# Antibody Fv variants against a bacterial ArsR-type protein

The target is a bacterial protein containing an ArsR-type helix-turn-helix domain, a fold common among DNA-binding regulators. Its site is mainly helical, with a connecting loop at the center and a short stretch of strand to one side.

Target sequence: MSDKIFEALASSPRRQILAYLSEQELPAGDIAARFAMSAPSISRHLSVLENAGLITGERRGQYVVYRLNPDNLVNTLSQFAMTVCPVAGPLKRESKAAKKAKGV

Starting heavy and light variable domains: VH: QVQLVQSGAEVKKPGASVKVSCKASGYTSTDSVIHWVRQAPGQGLEWMGYINMYDGETSYHQNFKDRVTMTRDTSISTAYMELSRLRSDDTAVYYCARRIYNDLNGNDEAIWGQGTTVTVSS VL: DIVMSQSPSSLSASVGDRVTITCKSSQSDSPDPDDEIYVAWYQQKPGKSPKLLIYWTDTLASGVPDRFSGSGSGTDFTLTISSLQPEDFATYYCQQQDGPWTFGQGTKLEIK

Here is the predicted structure of the unmutated complex.
Amino acid sequence: MSDKIFEALASSPRRQILAYLSEQELPAGDIAARFAMSAPSISRHLSVLENAGLITGERRGQYVVYRLNPDNLVNTLSQFAMTVCPVAGPLKRESKAAKKAKGV
Amino acid sequence: QVQLVQSGAEVKKPGASVKVSCKASGYTSTDSVIHWVRQAPGQGLEWMGYINMYDGETSYHQNFKDRVTMTRDTSISTAYMELSRLRSDDTAVYYCARRIYNDLNGNDEAIWGQGTTVTVSS
Amino acid sequence: DIVMSQSPSSLSASVGDRVTITCKSSQSDSPDPDDEIYVAWYQQKPGKSPKLLIYWTDTLASGVPDRFSGSGSGTDFTLTISSLQPEDFATYYCQQQDGPWTFGQGTKLEIK
């Protein structure tokens, strides 16, 4: 799960897509229009982001509208920061399950 | 439906500048990449660069980077290409173009302006 | 920069002939290394804007007769006209459109 989020973030176009969607949801065609790349290339980026759980596509009539899902990103980045931050150092030796139990 | 309408033909002398406009009309997102392509008489299509209408970012072909400036006015959905220090070999038809991706059928069409003839003569 | 090398530069053929035009890309220049290159093909008649025939390498654009077809993968791409018609005399261009648009040099097709 977290590996897919980091892989998704390792691309400048994908980070830019997330930035666009942080302002409003957009149809796939409007996202594609903002890039100088082919539609299949944009569709692959959207698929990578959706497979990582960072965005959600919803069919609305003849369009697919995408929206940001910030919770997965925030949770993953927060857990990573807790793992590598000096203040969080002792806690990162705990299992992921123990961390999740504390957050519930 | 989207159309790209360009400004009219121009006649210039060497050393002058020309500014060609490209207005998008019809309903669609105005936040698109607009490409500029020229064609000298009897020659092929030559990509000059693009401007991103959303954020104003530009990318210029190396052959033009020192002489071309692309700008936009989002309030009137218009892109501009200005070429300075004109030479006789800049005589060409200048086109603007963009892509339209249709989500329903997956079509990835290209829409071209009608072209603007720029003649540079001494 | 990607270079699109198109051949032949010109050719003559008769109505009804099968014609093949090739285009070779120098390399992929995608921000995602897993992306494939897609090629478009344009037809241009004198005094007119380019007309899209094929996009995504093998997909026929709306309103284009099915005698036109595209194929290819990797760096090698082909436009085929299966049976030439009188209206097919024109110049043909391949184009790579991921990132900077890059056009081939053109193929002038003359009909005998």

All structures and binding outcomes here are computer predictions, not measurements. Numbering runs sequentially along each chain.

At the start, the heavy chain covers the target helix bearing Ala33 and Arg34, the light chain meets the next helix around Pro40, and both reach the intervening loop, Phe35 to Ser38. Each design is built on and compared with the template, the best design so far.

## Glutamine in place of heavy Arg98

Heavy Arg98, in CDR-H3, only grazes target Ala33. With glutamine there, computed binding goes down, and the template keeps arginine. The design has no reliable pose. So faint a contact hardly explains the loss, though arginine may help support its loop.

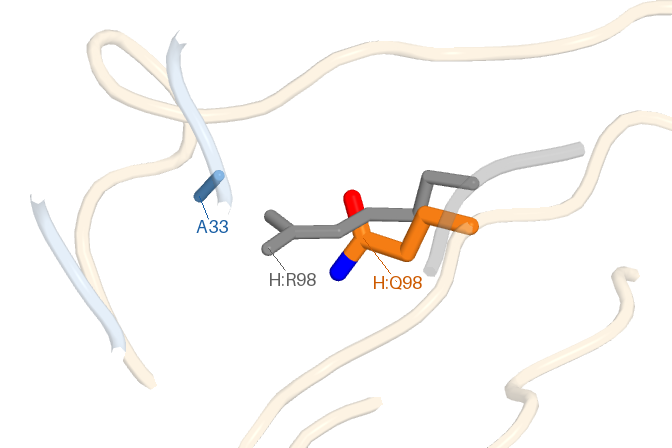
Glutamine in place of heavy Arg98 near target Ala33, with the old side chain gray, the new one orange and the target blue. In every panel, a dashed line is a polar contact in that particular model; some don't hold up in repeat predictions, and the text doesn't count them.

## Asparagine in place of heavy Tyr101

Heavy Tyr101 of CDR-H3 rests against target Ala32 and Ala39. Asparagine is predicted to be tolerated, without a gain, so the template stands. The ring may be dispensable here, although the new pose is too uncertain to interpret.

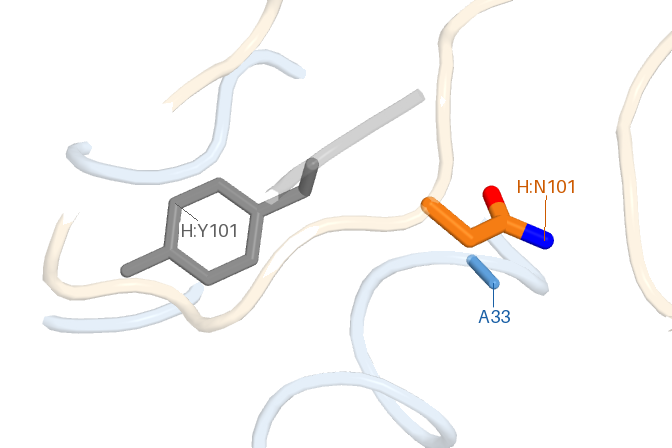
Asparagine in place of heavy Tyr101 near target Ala33, with the old binder overlaid on the new pose.

## Tryptophan in place of heavy Asn52

In CDR-H2, heavy Asn52 hydrogen-bonds to the backbone of target Arg34. Tryptophan is predicted to destabilize the complex and is dropped. No dependable pose emerges, but a bulky indole is probably a poor substitute for a small amide so near the target backbone.

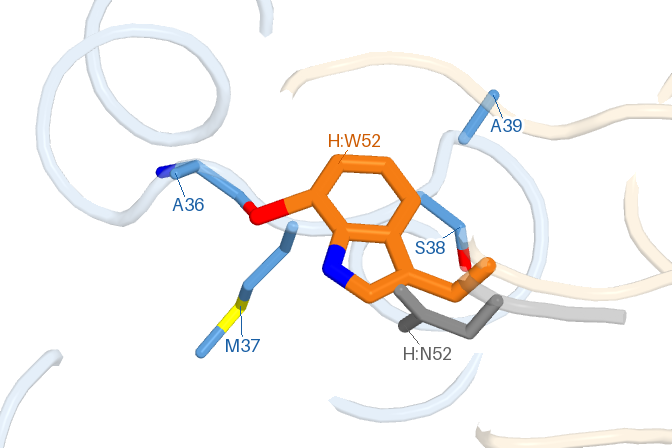
Tryptophan in place of heavy Asn52 with target Ala36 to Ala39, the old binder superimposed on the new pose.

## Glutamate in place of heavy Asp103, alanine in place of light Gly99

Heavy Asp103 (CDR-H3) touches target Ala28 and hydrogen-bonds to the Gly29 backbone, while light Gly99 (CDR-L3) pairs backbone to backbone with target Ala36. The design with glutamate and alanine scores above the template and replaces it.

Both hydrogen bonds persist. The longer glutamate adds packing against target Gly29 and Tyr63, and alanine against Ala36. Elsewhere, heavy Asn52 gains a hydrogen bond to target Tyr20 and heavy Tyr101 meets target Gly29, while heavy Val33 loses its backbone bond to target Ala33. Fuller packing may explain the gain, but neither change is tested alone.

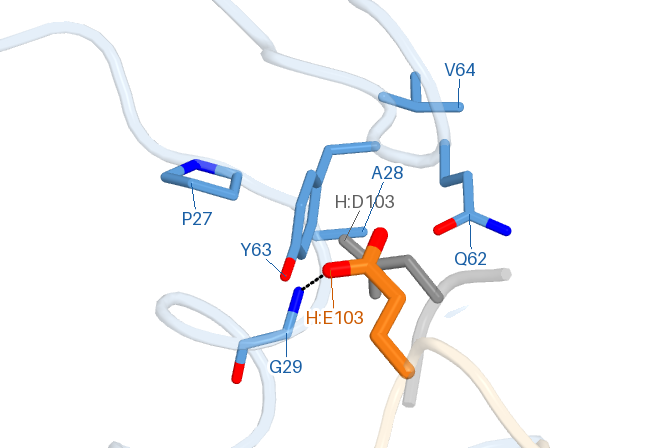
Glutamate in place of heavy Asp103, with target Pro27 to Gly29 and Gln62 to Val64.

## Aspartate in place of heavy Tyr54, tyrosine in place of heavy Arg99

Heavy Tyr54 (CDR-H2) lies against target Tyr20 and Arg34 and hydrogen-bonds to Glu23 and Arg34. Heavy Arg99 (CDR-H3) bonds to the target backbone at Ala32, Phe35 and Met37. The predicted effect of changing both is strongly negative, and neither change is kept. The pose is unresolved. An acid near target Glu23 or a rigid ring against the central loop could be responsible.

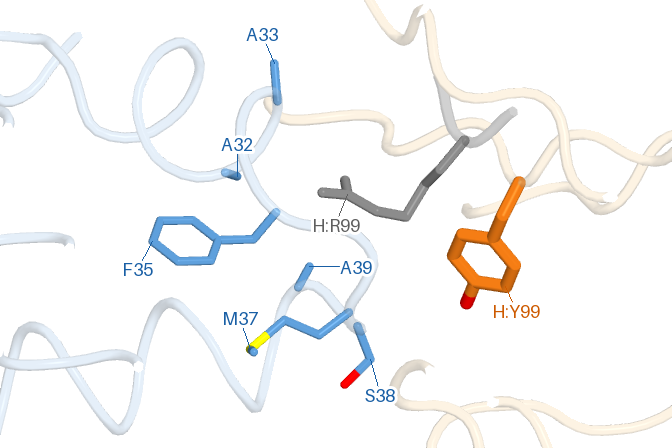
Tyrosine in place of heavy Arg99, with target residues including Ala32, Phe35 and Met37.

## Aspartate in place of heavy Glu103, valine in place of light Ala99

Heavy Glu103 contacts target Ala28, Gly29 and Tyr63, and light Ala99 sits on target Ala36. With aspartate and valine, computed binding goes down sharply, leaving the template as it is. There is no trustworthy pose. Since the starting design accommodates aspartate, crowding by the branched valine is a reasonable suspicion, though unproven.

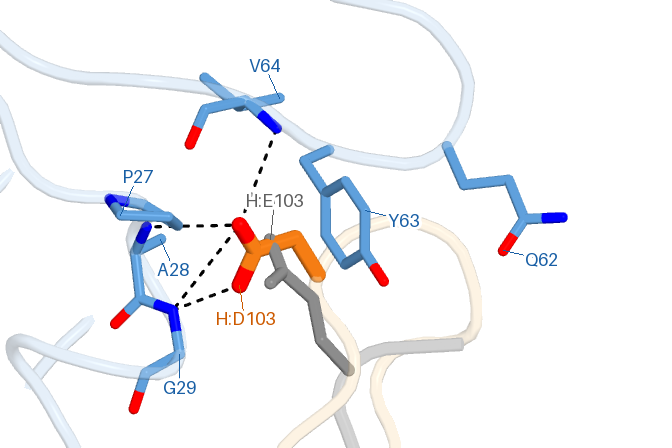
Aspartate in place of heavy Glu103, with target residues including Ala28, Gly29 and Tyr63.

## Glutamate in place of heavy Ser32, proline in place of light Asp34

Heavy Ser32 (CDR-H1) just brushes target Ala33. Light Asp34 (CDR-L1), salt-bridged to target Arg44 at the start, has no consistent contact in this template. The design scores about level with the template and is not adopted. Glutamate remains marginal and proline finds no lasting partner, which probably explains the indifference.

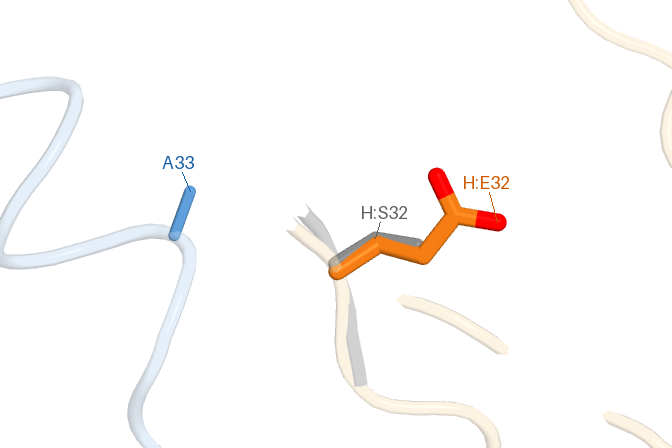
Glutamate in place of heavy Ser32, beside target Ala33.

## Tryptophan in place of heavy Arg99, threonine in place of light Tyr38

Heavy Arg99 bonds to the backbone of target Ala32, Phe35 and Met37, and light Tyr38 (CDR-L1) leans on target Pro40. Together the changes are predicted to be severely damaging and are discarded. The binder cannot be placed with confidence. Tryptophan may be too bulky for the arginine's space, or threonine too short to cover the proline.

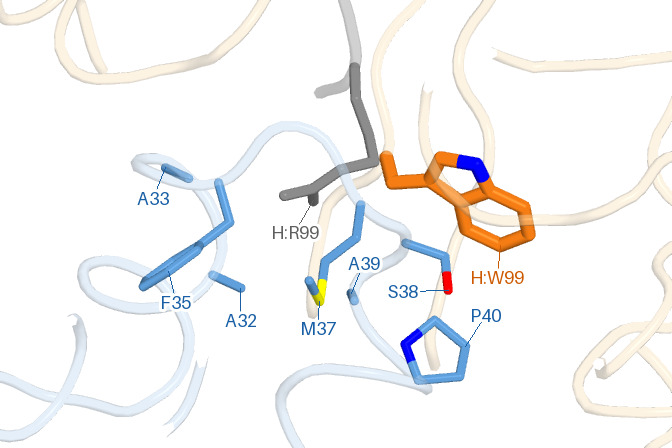
Tryptophan in place of heavy Arg99, with target residues including Ala32, Phe35, Met37 and Pro40.

## Phenylalanine in place of heavy Asp55

Heavy Asp55 of CDR-H2 makes only glancing contact with target Tyr20. The phenylalanine design scores far below the template, so aspartate stays. No clear pose results, and the contacts do not account for so large a loss.

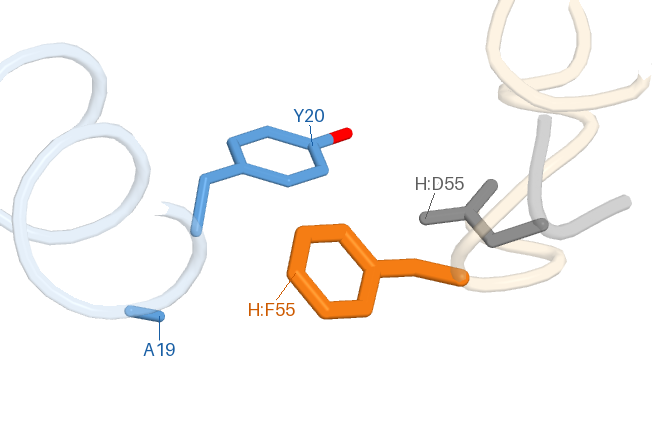
Phenylalanine in place of heavy Asp55, near target Ala19 and Tyr20.

## Methionine in place of heavy Asp108

Heavy Asp108, in CDR-H3, touches target Ala39 and hydrogen-bonds to its backbone. Methionine is predicted to destabilize the complex greatly and is set aside. Its pose is uncertain. Target Ala39 begins a helix, where free backbone amides often suit a carboxylate, and methionine probably cannot fill that role.

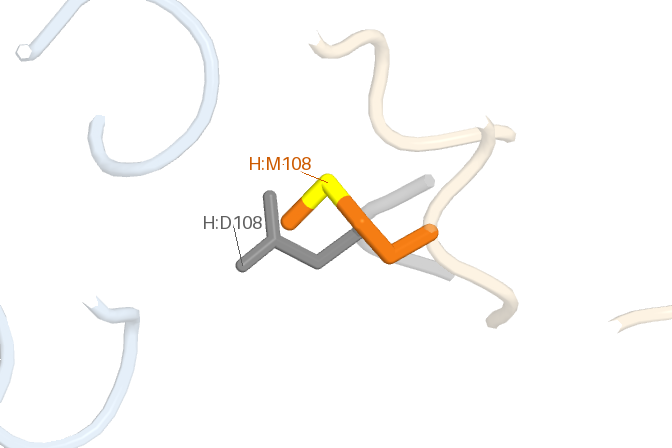
Methionine in place of heavy Asp108, with the old binder overlaid on the new pose and no target residue near enough to draw.

## Isoleucine in place of light Asp34

Light Asp34 still lacks a regular partner on the target. With isoleucine, computed binding goes up, and this design becomes the template.

The new side chain nestles against target Arg44, His45 and Val48. Its backbone hydrogen-bonds to Arg44, and light Tyr38 gains a bond to the same residue. A branched hydrocarbon seems to reach a nonpolar patch on this helix that neither aspartate nor proline engages.

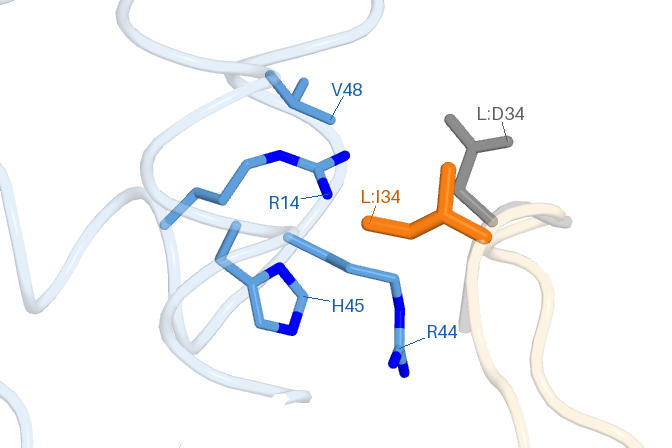
Isoleucine in place of light Asp34, with target Arg14, Arg44, His45 and Val48.

## Aspartate in place of heavy Asn52, isoleucine in place of light Asp98

Heavy Asn52 hydrogen-bonds to target Tyr20 and the Arg34 backbone. Light Asp98 (CDR-L3) contacts target Met37 and bonds to Ser41 and the Ser38 backbone. The predicted effect of the pair is heavily negative, and the template is retained. No convincing pose is found. Aspartate lacks the amide's hydrogen-bond donor and isoleucine has no polar group, so either could undo these bonds.

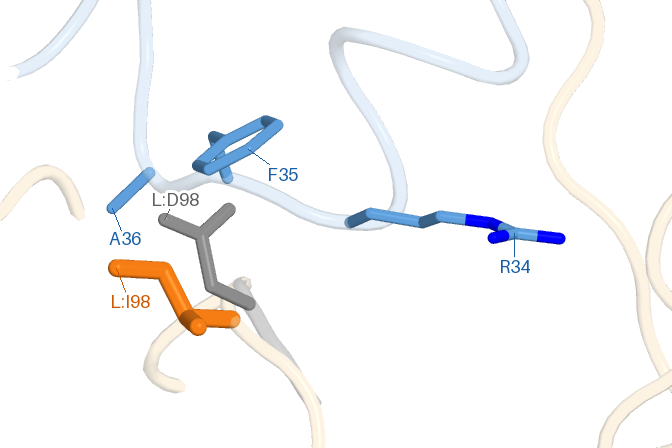
Isoleucine in place of light Asp98 with target Arg34 to Ala36, the old binder superimposed on the new pose.

## Proline in place of light Tyr38

Light Tyr38 now both covers target Pro40 and hydrogen-bonds to Arg44. Proline is predicted to be damaging and is not kept. It touches target Ser38 instead, and light Ile34 loses contact with target Val48. The tyrosine's reach and hydroxyl likely matter, and proline may also distort CDR-L1.

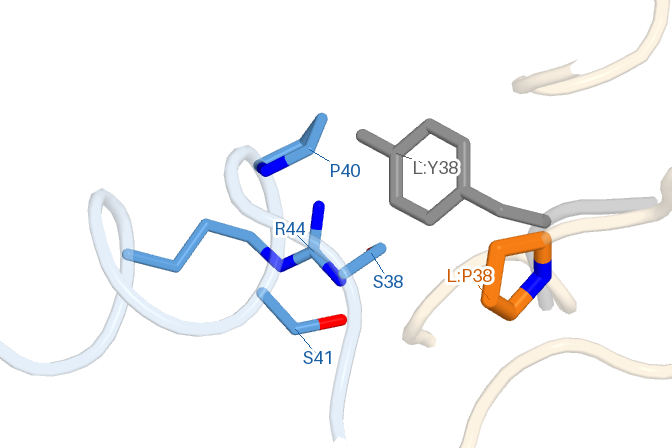
Proline in place of light Tyr38, with target Ser38, Pro40, Ser41 and Arg44.

## Phenylalanine in place of heavy Tyr54

Heavy Tyr54 lays its ring against target Tyr20 and Arg34 and hydrogen-bonds to Glu23 and Arg34. With phenylalanine, computed binding is essentially unchanged, and the template keeps tyrosine. The packing survives without the hydrogen bonds, suggesting that the hydroxyl adds little.

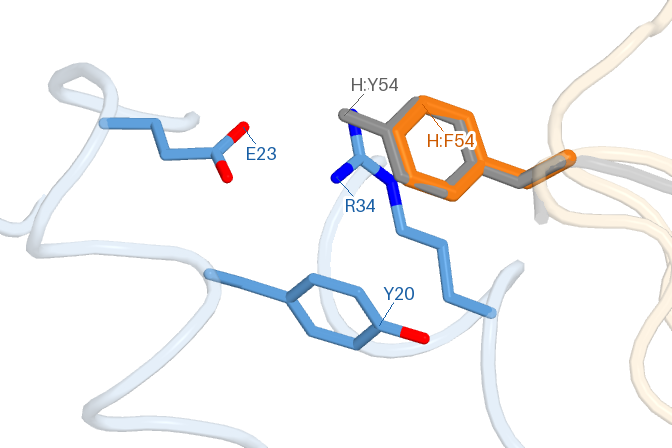
Phenylalanine in place of heavy Tyr54, with target Tyr20, Glu23 and Arg34.

## Histidine in place of heavy Tyr101, valine in place of heavy Leu104

In CDR-H3, Tyr101 meets target Gly29, Ala32 and Ala39, and Leu104 meets target Gln62 and Tyr63. The design scores below the template and goes no further.

Valine keeps both partners, but histidine retains only Ala39. Target Arg34 loses its salt bridge with heavy Asp31 and its packing with heavy Val33, and heavy Arg99 loses its bond to target Phe35. The cost may lie in this wider loosening. A smaller residue at heavy 101 is an incomplete explanation, since asparagine is tolerated on an earlier template.

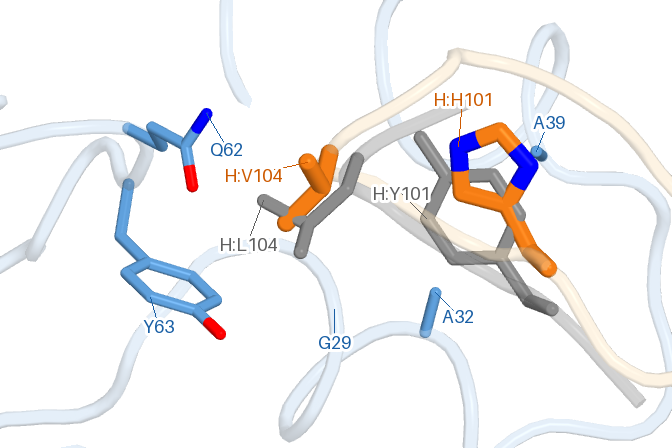
Histidine and valine in place of heavy Tyr101 and Leu104, with target Gly29, Ala32, Ala39, Gln62 and Tyr63.

## Tryptophan in place of heavy Tyr101

Heavy Tyr101 again starts against target Gly29, Ala32 and Ala39. The predicted effect of tryptophan is neutral, so tyrosine remains.

The indole spans target Ala28, Ala32, Ala39, Ile42 and Ser43. Other contacts are traded: heavy Glu103 gains a hydrogen bond to target Tyr66, for instance, while heavy Tyr54 loses one to target Arg34. Broader packing here apparently brings no net benefit.

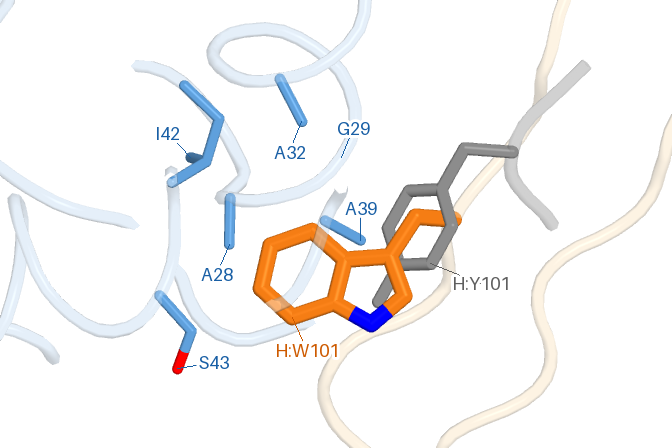
Tryptophan in place of heavy Tyr101, with target residues including Ala28, Ala32, Ala39 and Ile42.

## Alanine in place of light Asp98

Light Asp98 rests on target Met37 and hydrogen-bonds to Ser41 and the Ser38 backbone. With alanine as the only change, computed binding goes down steeply, and aspartate is retained.

Alanine still touches Met37 but makes neither bond. Farther off, heavy Val33 regains its backbone bond to target Ala33 and heavy Tyr54 loses its bond to target Arg34. The missing carboxylate, which appears to anchor the junction of loop and helix, is the likeliest cause.

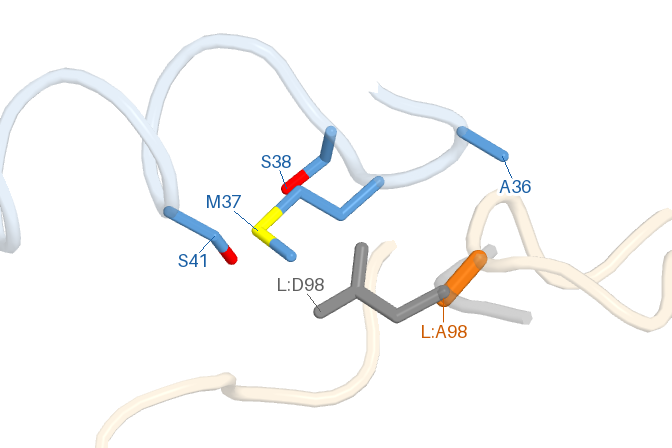
Alanine in place of light Asp98, with target Ala36, Met37, Ser38 and Ser41.

## Glutamate in place of light Gln97

Light Gln97 of CDR-L3 skims target Ala36, Met37 and Ser38. Glutamate is predicted to stabilize the complex and joins the template. Its contacts are just as faint, and heavy Arg99 loses its backbone bonds to target Ala32, Phe35 and Met37, so the contacts leave the gain unexplained.

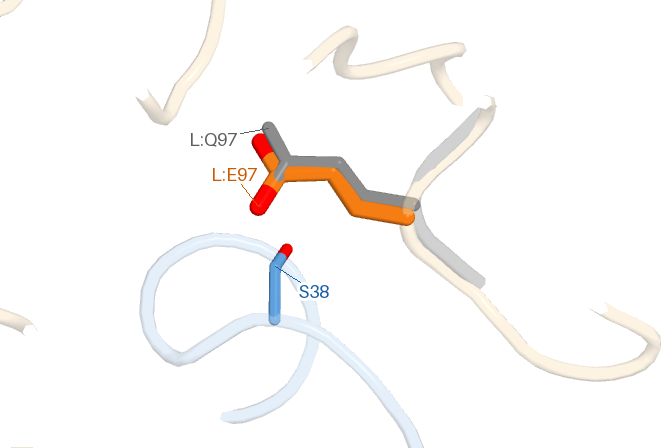
Glutamate in place of light Gln97, near target Ser38.

## The resulting design

The best design carries glutamate in place of heavy Asp103 and, on the light chain, isoleucine in place of Asp34, glutamate in place of Gln97 and alanine in place of Gly99. Its computed binding is far above that of the start, with moderate confidence in the modelled interface.

Final sequences: VH: QVQLVQSGAEVKKPGASVKVSCKASGYTSTDSVIHWVRQAPGQGLEWMGYINMYDGETSYHQNFKDRVTMTRDTSISTAYMELSRLRSDDTAVYYCARRIYNELNGNDEAIWGQGTTVTVSS VL: DIVMSQSPSSLSASVGDRVTITCKSSQSDSPDPIDEIYVAWYQQKPGKSPKLLIYWTDTLASGVPDRFSGSGSGTDFTLTISSLQPEDFATYYCQQEDAPWTFGQGTKLEIK

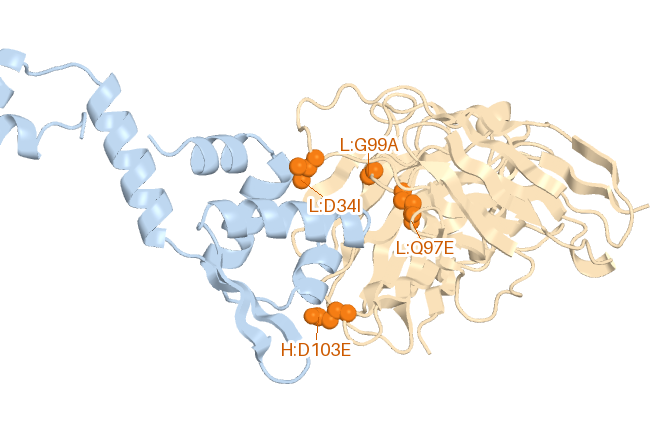
The whole final complex, with the target pale blue, the binder pale orange and side chains that differ from the start as orange spheres.

## What this target wants from a binder

At the central loop, the predictions favor aspartate at light 98, bonding to target Ser38 and Ser41, and a small residue at light 99 against target Ala36. They also favor glutamate at light 97, for reasons that remain unclear.

Along the helix bearing target Arg44, they favor a hydrophobic isoleucine at light 34 and tyrosine at light 38. Untested light-chain neighbors complete this side in the final model: Trp56 covers target Ala39 and Pro40, while Asp32 and Glu36 form salt bridges with target Arg14 and Arg44, respectively.

On the heavy chain, the favored arrangement surrounds target Arg34 with Asp31, a small amide at 52 and an aromatic ring at 54. Heavy Glu103 and Leu104 reach target Tyr63, although the glutamate's benefit is seen only together with light Ala99. Heavy 101 accepts asparagine or tryptophan without gain.

The predictions argue against nonpolar replacements for light Asp98, heavy Asp55 or heavy Asp108, and against tryptophan at heavy 52, glutamine at heavy 98 or proline at light 38. Aromatics at heavy 99 and valine at light 99 also look risky, though they appear only in paired changes.